Researcher: The target is a winged helix-turn-helix transcriptional regulator from Myxococcia.

Target sequence: MSQKLITAPPSNDQILQMATRLRVLGEPLRLRLVHQLLQGEFNVTALSVQLGTTQPNISKHLKVLQQNGIVTRRTHKSSAFYGIADRSVVTLCDTVRTGLGISA

Starting minibinder: MSKLERLNAILTELLSIDEKLFIYKGSLKEKLKKEKKKGSKKAKRLRKKIKETEEKEKFVQKLEWSMMDLIDEQEAKEQ

The predicted pose of the binder on its target:
């Protein structure tokens, strides 16, 4: 196992923040939302069709992602569109894929 | 209707209201951006409406937070 460079140990608060980020992304629908939003900005209607679930379910999970700084929303043509706010999730997802041996 | 179904229905309504407030606020901000005179009566009215909408957003979001906590508690009981 290759050794990862670590500059300093995380504080207890930093550990909790890291654990929260992993827990938020550990939900399959939220992972799918993140991957879809890496392709562009979408409203709830489009995301519900693309992911094959209900608009309320999409809205609930988008709120969780938004509260955790992963997605943001803006208005466009009388609709709310969601996009990625923290692009570090790209690196995280790529690292997980590589570790699981999923196509990279 | 189960307790969990009822809690999720309430959250659904709050999320719908939240998004409608956000969209309405966006339209007010667009109208304000187009206003050439910062001190006009129209600009002052728009700023007041934006502030009122933000206060409603904060209230609805507190309710969403509380409802999500209740749903999480109920889901843990039903596992």
């Amino acid at each position: 196992m290759s050794q990862k460079l670590i500059t300093a140990p995380p504080s207890n608060d930093q550990i909790l923040q890291m654990a929260t980020r992993l827990r938020v992304l550990g939900e399959p629908l939220r992972l799918r939302l993140v991957h879809q939003l890496l392709q562009g900005e979408f409203n709830v209607t489009a995301l519900s069709v693309q992911l094959g679930t209900t608009q309320p379910n999409i809205s609930k999970h988008l709120k969780v992602l938004q509260q955790n700084g992963i997605v943001t929303r803006r208005t466009h043509k009388s609709s709310a569109f969601y996009g990625i706010a923290d692009r570090s999730v790209v690196t995280l997802c790529d690292t997980v894929r590589t570790g699981l041996g999923i196509s990279a | 209707m189960s307790k969990l179904e009822r809690l999720n229905a309430i959250l659904t309504e709050l999320l719908s209201i939240d998004e409608k407030l956000f969209i309405y606020k966006g339209s007010l901000k667009e109208k304000l951006k187009k206003e050439k005179k910062k001190g006009s009566k129209k600009a002052k009215r728009l700023r007041k409406k934006i502030k009122e909408t933000e206060e409603k957003e904060k209230f609805v979001q507190k309710l969403e937070w509380s409802m999500m906590d209740l749903i999480d508690e109920q889901e843990a009981k039903e596992q």

Modeller: All structures and outcomes here come from computation, not from measurement in the laboratory.

Researcher: What happens with glutamine in place of Glu75, in the binder's second helix?

Modeller: Predicted binding is essentially unchanged, so the starting design stays. Glu75 only grazes the target's Lys60, and glutamine makes no lasting contact. The negative charge seems to contribute little at this stage.

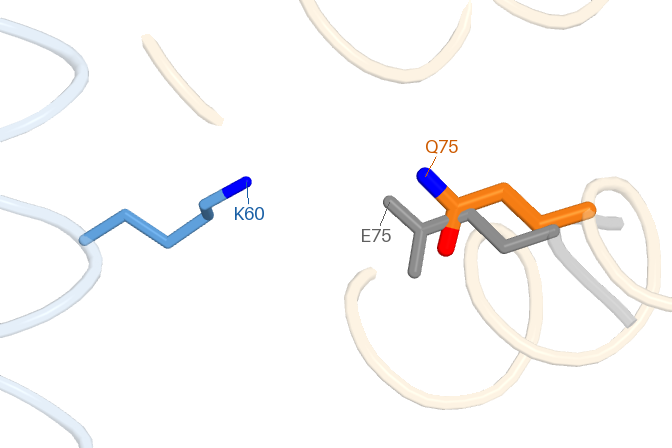
Glutamine in place of Glu75 near the target's Lys60, with the old side chain gray, the new one orange and target residues blue. These views use one predicted model apiece and draw its polar contacts as dashes; the text follows the consensus of the predictions, so the two can differ.

Researcher: And asparagine in place of Trp65, in the same helix?

Modeller: That candidate outperforms the start in silico and becomes the best design so far. Tryptophan rests against the target's Gln67, whereas asparagine hydrogen-bonds to it. A small amide may suit this polar neighbor better than a bulky ring. The gain comes even though the binder's Asp18 loses its salt bridge to the target's Lys63.

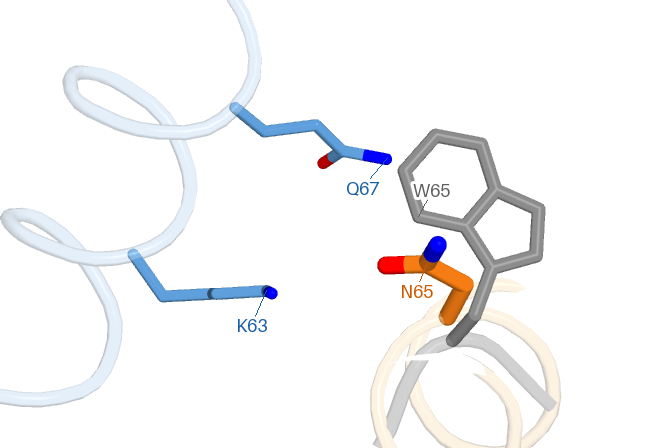
Asparagine in place of Trp65, with the target's Lys63 and Gln67.

Researcher: What about glutamate in place of Asp18 and alanine in place of Ile23, both in the first helix, together with phenylalanine in place of Met68 in the second?

Modeller: Predicted binding is far weaker, with no reliable placement on the target, so none of these is kept. Beforehand, Asp18 forms a salt bridge with the target's Arg73, Ile23 covers its Ser78, Ser79 and Ala80, and Met68 lies against its Lys63. A longer acid, a shortened hydrophobic side chain or a rigid ring could each spoil the fit, and their effects cannot be separated.

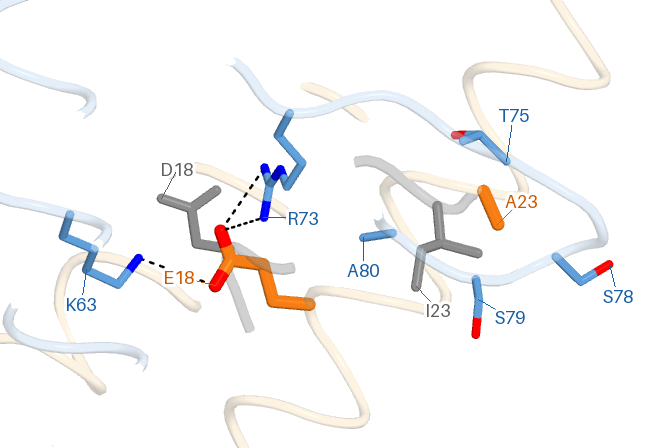
Alanine in place of Ile23 and glutamate in place of Asp18, with the target's Lys63, Arg73, Thr75, Ser78, Ser79 and Ala80.

Researcher: How does glutamine in place of Asp18 fare alone?

Modeller: It underperforms the best design so far by a wide margin in silico, and no convincing complex emerges. Glutamine is longer and neutral, so it cannot reproduce the salt bridge to the target's Arg73. That pairing probably anchors the first helix, although charge and length change together here. Aspartate stays.

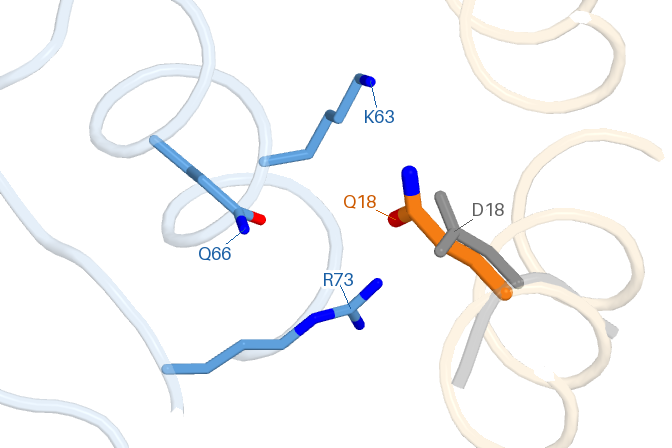
Glutamine in place of Asp18, laid onto the earlier design's pose, with the target's Lys63, Gln66 and Arg73.

Researcher: What does glycine in place of Ser40 do, in the binder's loop?

Modeller: The candidate performs about equally in silico and is not adopted. Neither residue engages the target, and any added loop flexibility has no evident effect.

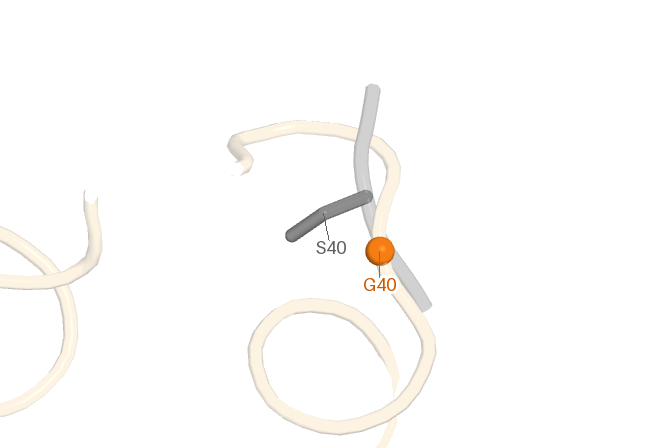
Glycine in place of Ser40, with no target residue close enough to draw.

Researcher: Suppose the binder has arginine in place of Glu75.

Modeller: Then predicted binding is weaker, and glutamate is retained. Arginine puts a positive charge close to the target's positive Lys60, which glutamate merely brushes. Since neutral glutamine is tolerated, repulsion is the likely cost. A new salt bridge between the binder's Glu19 and the target's Arg73 does not make up the loss.

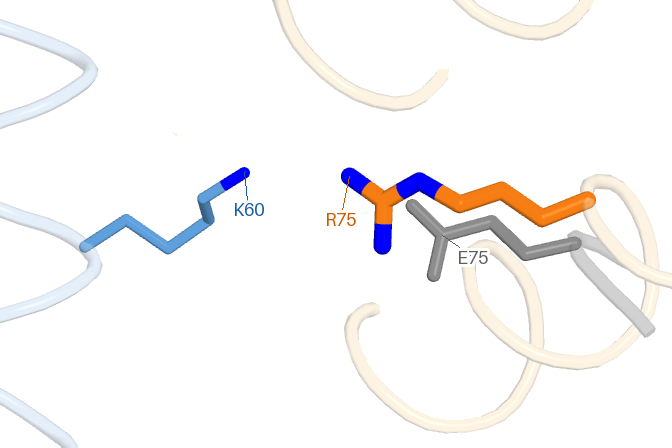
Arginine in place of Glu75, with the target's Lys60.

Researcher: How about glutamate in place of Ser66, in the binder's second helix?

Modeller: There is no appreciable change in predicted binding, so serine stays. Although it is next to the binder's Asn65, this position has no stable contact with the target as either residue.

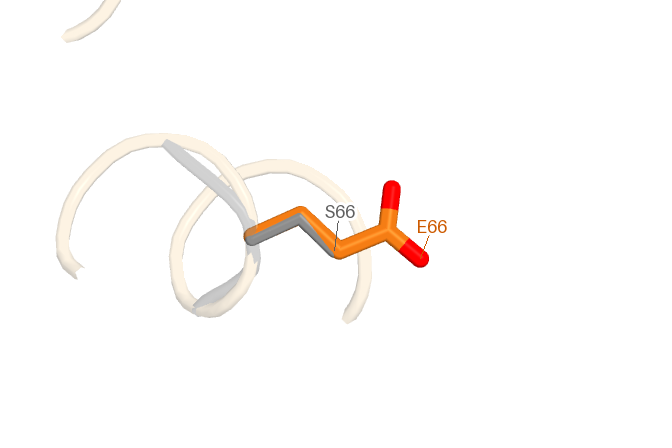
Glutamate in place of Ser66, with no target residue near enough to show.

Researcher: And glutamate in place of Ala76, farther along that helix?

Modeller: It is about level with the best design so far in silico and is set aside. Neither side chain holds on to the target. Extra negative charge apparently brings little without a partner in reach.

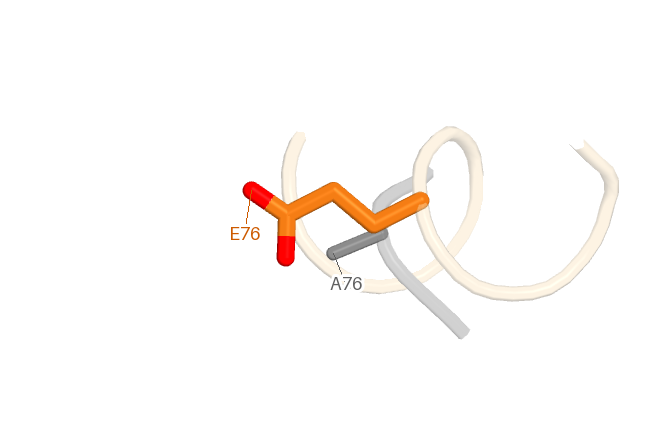
Glutamate in place of Ala76, with no target residue within drawing range.

Researcher: What comes of tyrosine in place of Phe22, in the binder's first helix?

Modeller: This candidate underperforms in silico, so phenylalanine remains. Phe22 lies across the target's Arg73, Arg74, Thr75 and Ala80, a patch of strand. Tyrosine keeps those contacts and adds hydrogen bonds to the backbone of Arg73 and Arg74. Elsewhere, the binder's Asp18 regains its salt bridge to the target's Lys63, while the binder's Glu64 stops resting against that lysine. The contacts do not clearly explain the decline, but accommodating the hydroxyl may shift the binder slightly.

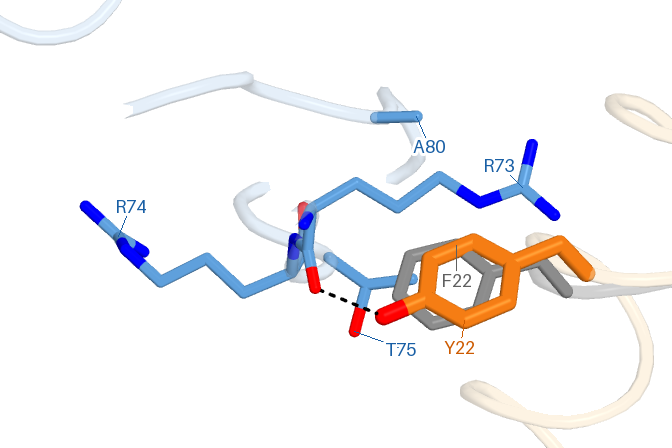
Tyrosine in place of Phe22, with the target's Arg73, Arg74, Thr75 and Ala80.

Researcher: What about lysine in place of Leu15, also in the first helix?

Modeller: Predicted binding becomes much weaker, the binder has no dependable position, and the mutation is dropped. Leu15 nestles against Ser59, Lys60 and Lys63 on a target helix. Lysine side chains have hydrocarbon stems that a leucine can cover. Another lysine there would plausibly lose that fit and bring like charges together.

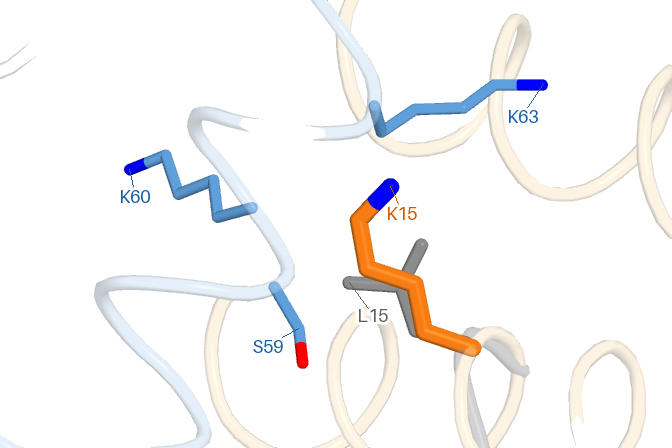
Lysine in place of Leu15, laid onto the earlier design's pose, with the target's Ser59, Lys60 and Lys63.

Researcher: How does the binder do with alanine in place of Thr12 and lysine in place of Glu30 in the first helix, plus leucine in place of Glu57 in the second?

Modeller: The combination outperforms the best design so far in silico, and all three mutations carry forward. Alanine sits against the target's Pro56, as threonine does. Position 30 stays clear of the target, and position 57 only skims its Arg73 with either residue. These similar contacts leave the gain unexplained. Alanine favors helices and suits a nonpolar proline ring, but no single mutation can be credited.

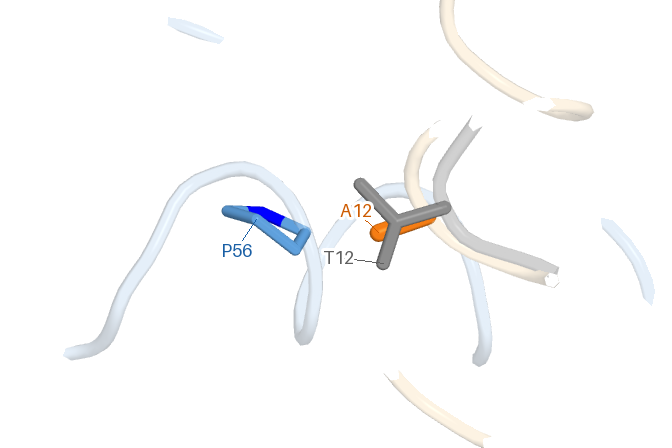
Alanine in place of Thr12, with the target's Pro56.

Researcher: On this updated binder, what does glycine in place of Ser40 do?

Modeller: Once again predicted binding hardly moves, and serine stays. The loop position remains out of contact with the target either way.

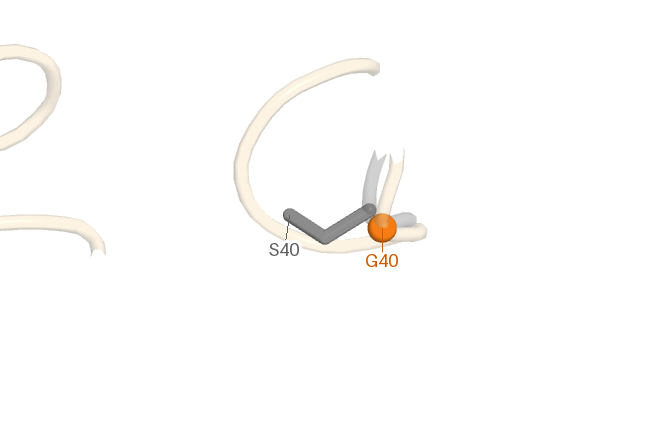
Glycine in place of Ser40 in the updated binder, with no target residue close enough to draw.

Researcher: And glutamine in place of the binder's Phe22?

Modeller: It underperforms severely in silico and is discarded, with no trustworthy bound arrangement. The broad ring that covers the target's Arg73, Arg74, Thr75 and Ala80 gives way to a flexible, polar side chain. Tyrosine costs much less, which suggests that aromatic surface matters here.

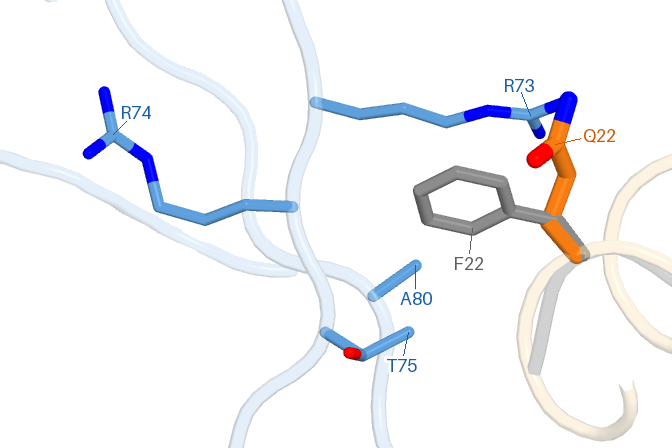
Glutamine in place of Phe22, laid onto the earlier design's pose, with the target's Arg73, Arg74, Thr75 and Ala80.

Researcher: What happens with leucine in place of Met68, in the binder's second helix?

Modeller: Predicted binding is stronger, making this the best design so far. Methionine leans on the target's Lys63, while leucine reaches both Lys63 and Val64. The binder's Asn65 also gains a hydrogen bond to that lysine, and its Glu75 forms a salt bridge with the target's Lys60. The branched, less flexible leucine may seat the helix more snugly and bring those polar partners together.

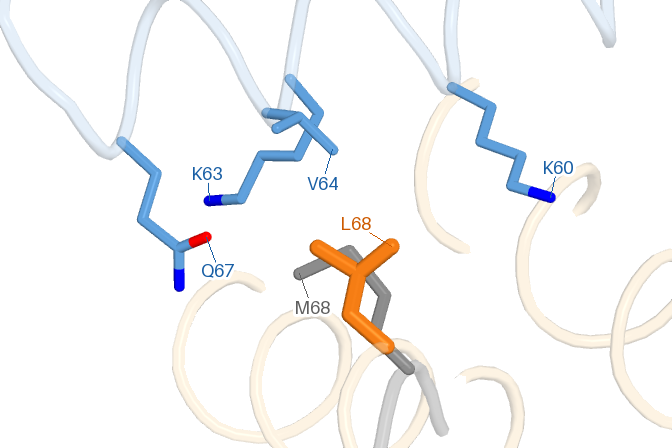
Leucine in place of Met68, with the target's Lys60, Lys63, Val64 and Gln67.

Researcher: What about valine in place of Leu11 and arginine in place of Glu19 in the binder's first helix, with lysine in place of Gln61 in the second?

Modeller: Together they give far weaker predicted binding and no credible docking, so all are left out. Beforehand, Leu11 rests on the target's Lys60, Glu19 touches its Ala80 and hydrogen-bonds to its Tyr82, and Gln61 lightly contacts its Lys63 and Arg73. Valine shortens a hydrophobic contact, while the other mutations add positive charge near a basic surface. Any of them could be responsible.

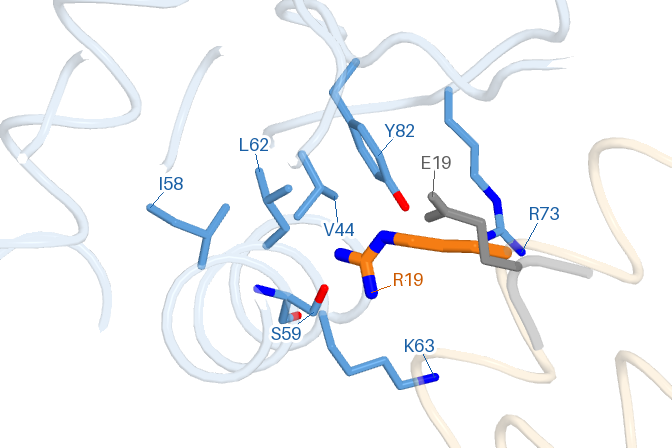
Arginine in place of Glu19, laid onto the earlier design's pose, with target residues including Lys63, Arg73 and Tyr82.

Researcher: And tryptophan in place of the binder's Phe22?

Modeller: The candidate underperforms the best design so far in silico and is not kept. Tryptophan still lies against the target's Arg73 and Arg74 and hydrogen-bonds to Thr75, but loses Ala80. The binder's hydrogen bonds from Glu19 to the target's Tyr82 and from Asn65 to its Lys63 also disappear, as does the salt bridge from the binder's Glu75 to the target's Lys60. As with tyrosine, a larger side chain may nudge the binder out of alignment.

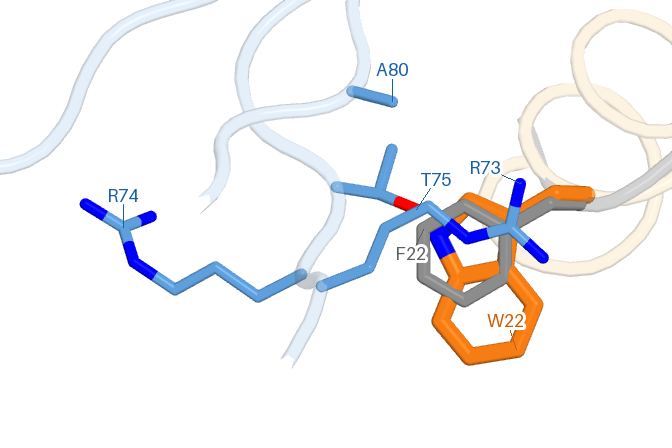
Tryptophan in place of Phe22, with the target's Arg73, Arg74, Thr75 and Ala80.

Researcher: Which design is best overall?

Modeller: The one carrying Ala12, Lys30, Leu57, Asn65 and Leu68. It far outperforms the start in silico, and its interface is predicted with confidence.

Final sequence: MSKLERLNAILAELLSIDEKLFIYKGSLKKKLKKEKKKGSKKAKRLRKKIKETEEKLKFVQKLENSMLDLIDEQEAKEQ

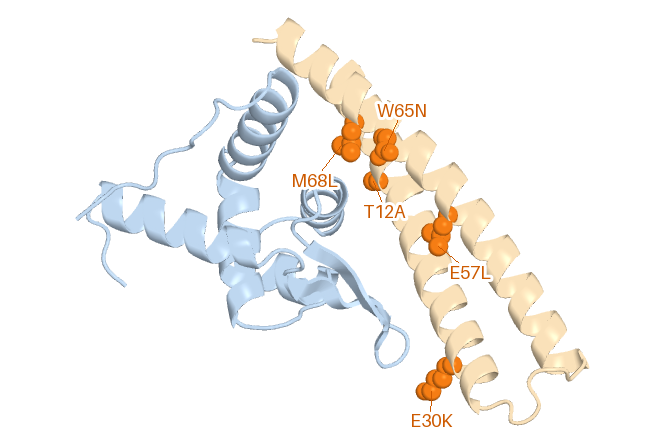
The whole final complex, with the target pale blue, the binder pale orange and side chains that differ from the start as orange spheres.

Researcher: So what does this target want from a binder?

Modeller: The predictions favor hydrophobic contacts backed by acids and small amides. On the binder's first helix, that means leucine at 15 against the target's Ser59, Lys60 and Lys63, aspartate at 18 paired with its Arg73, and phenylalanine at 22 over its strand patch. The binder's Asn8, Leu11, Ala12, Glu19 and Ile23 add contacts, though none is varied alone.

On the second helix, the predictions favor asparagine at 65, bonding to the target's Gln67 and Lys63, and leucine at 68 against its Lys63 and Val64. The binder's Glu64 and Glu75 pair with the target's Lys63 and Lys60, respectively. Binder positions 40, 66 and 76 appear indifferent to the mutations tried.

The things to avoid are positive charge facing the target's lysines, a neutral amide in place of Asp18, and a polar chain or larger aromatic in place of Phe22. At that position, extra hydrogen bonds do not bring stronger predicted binding.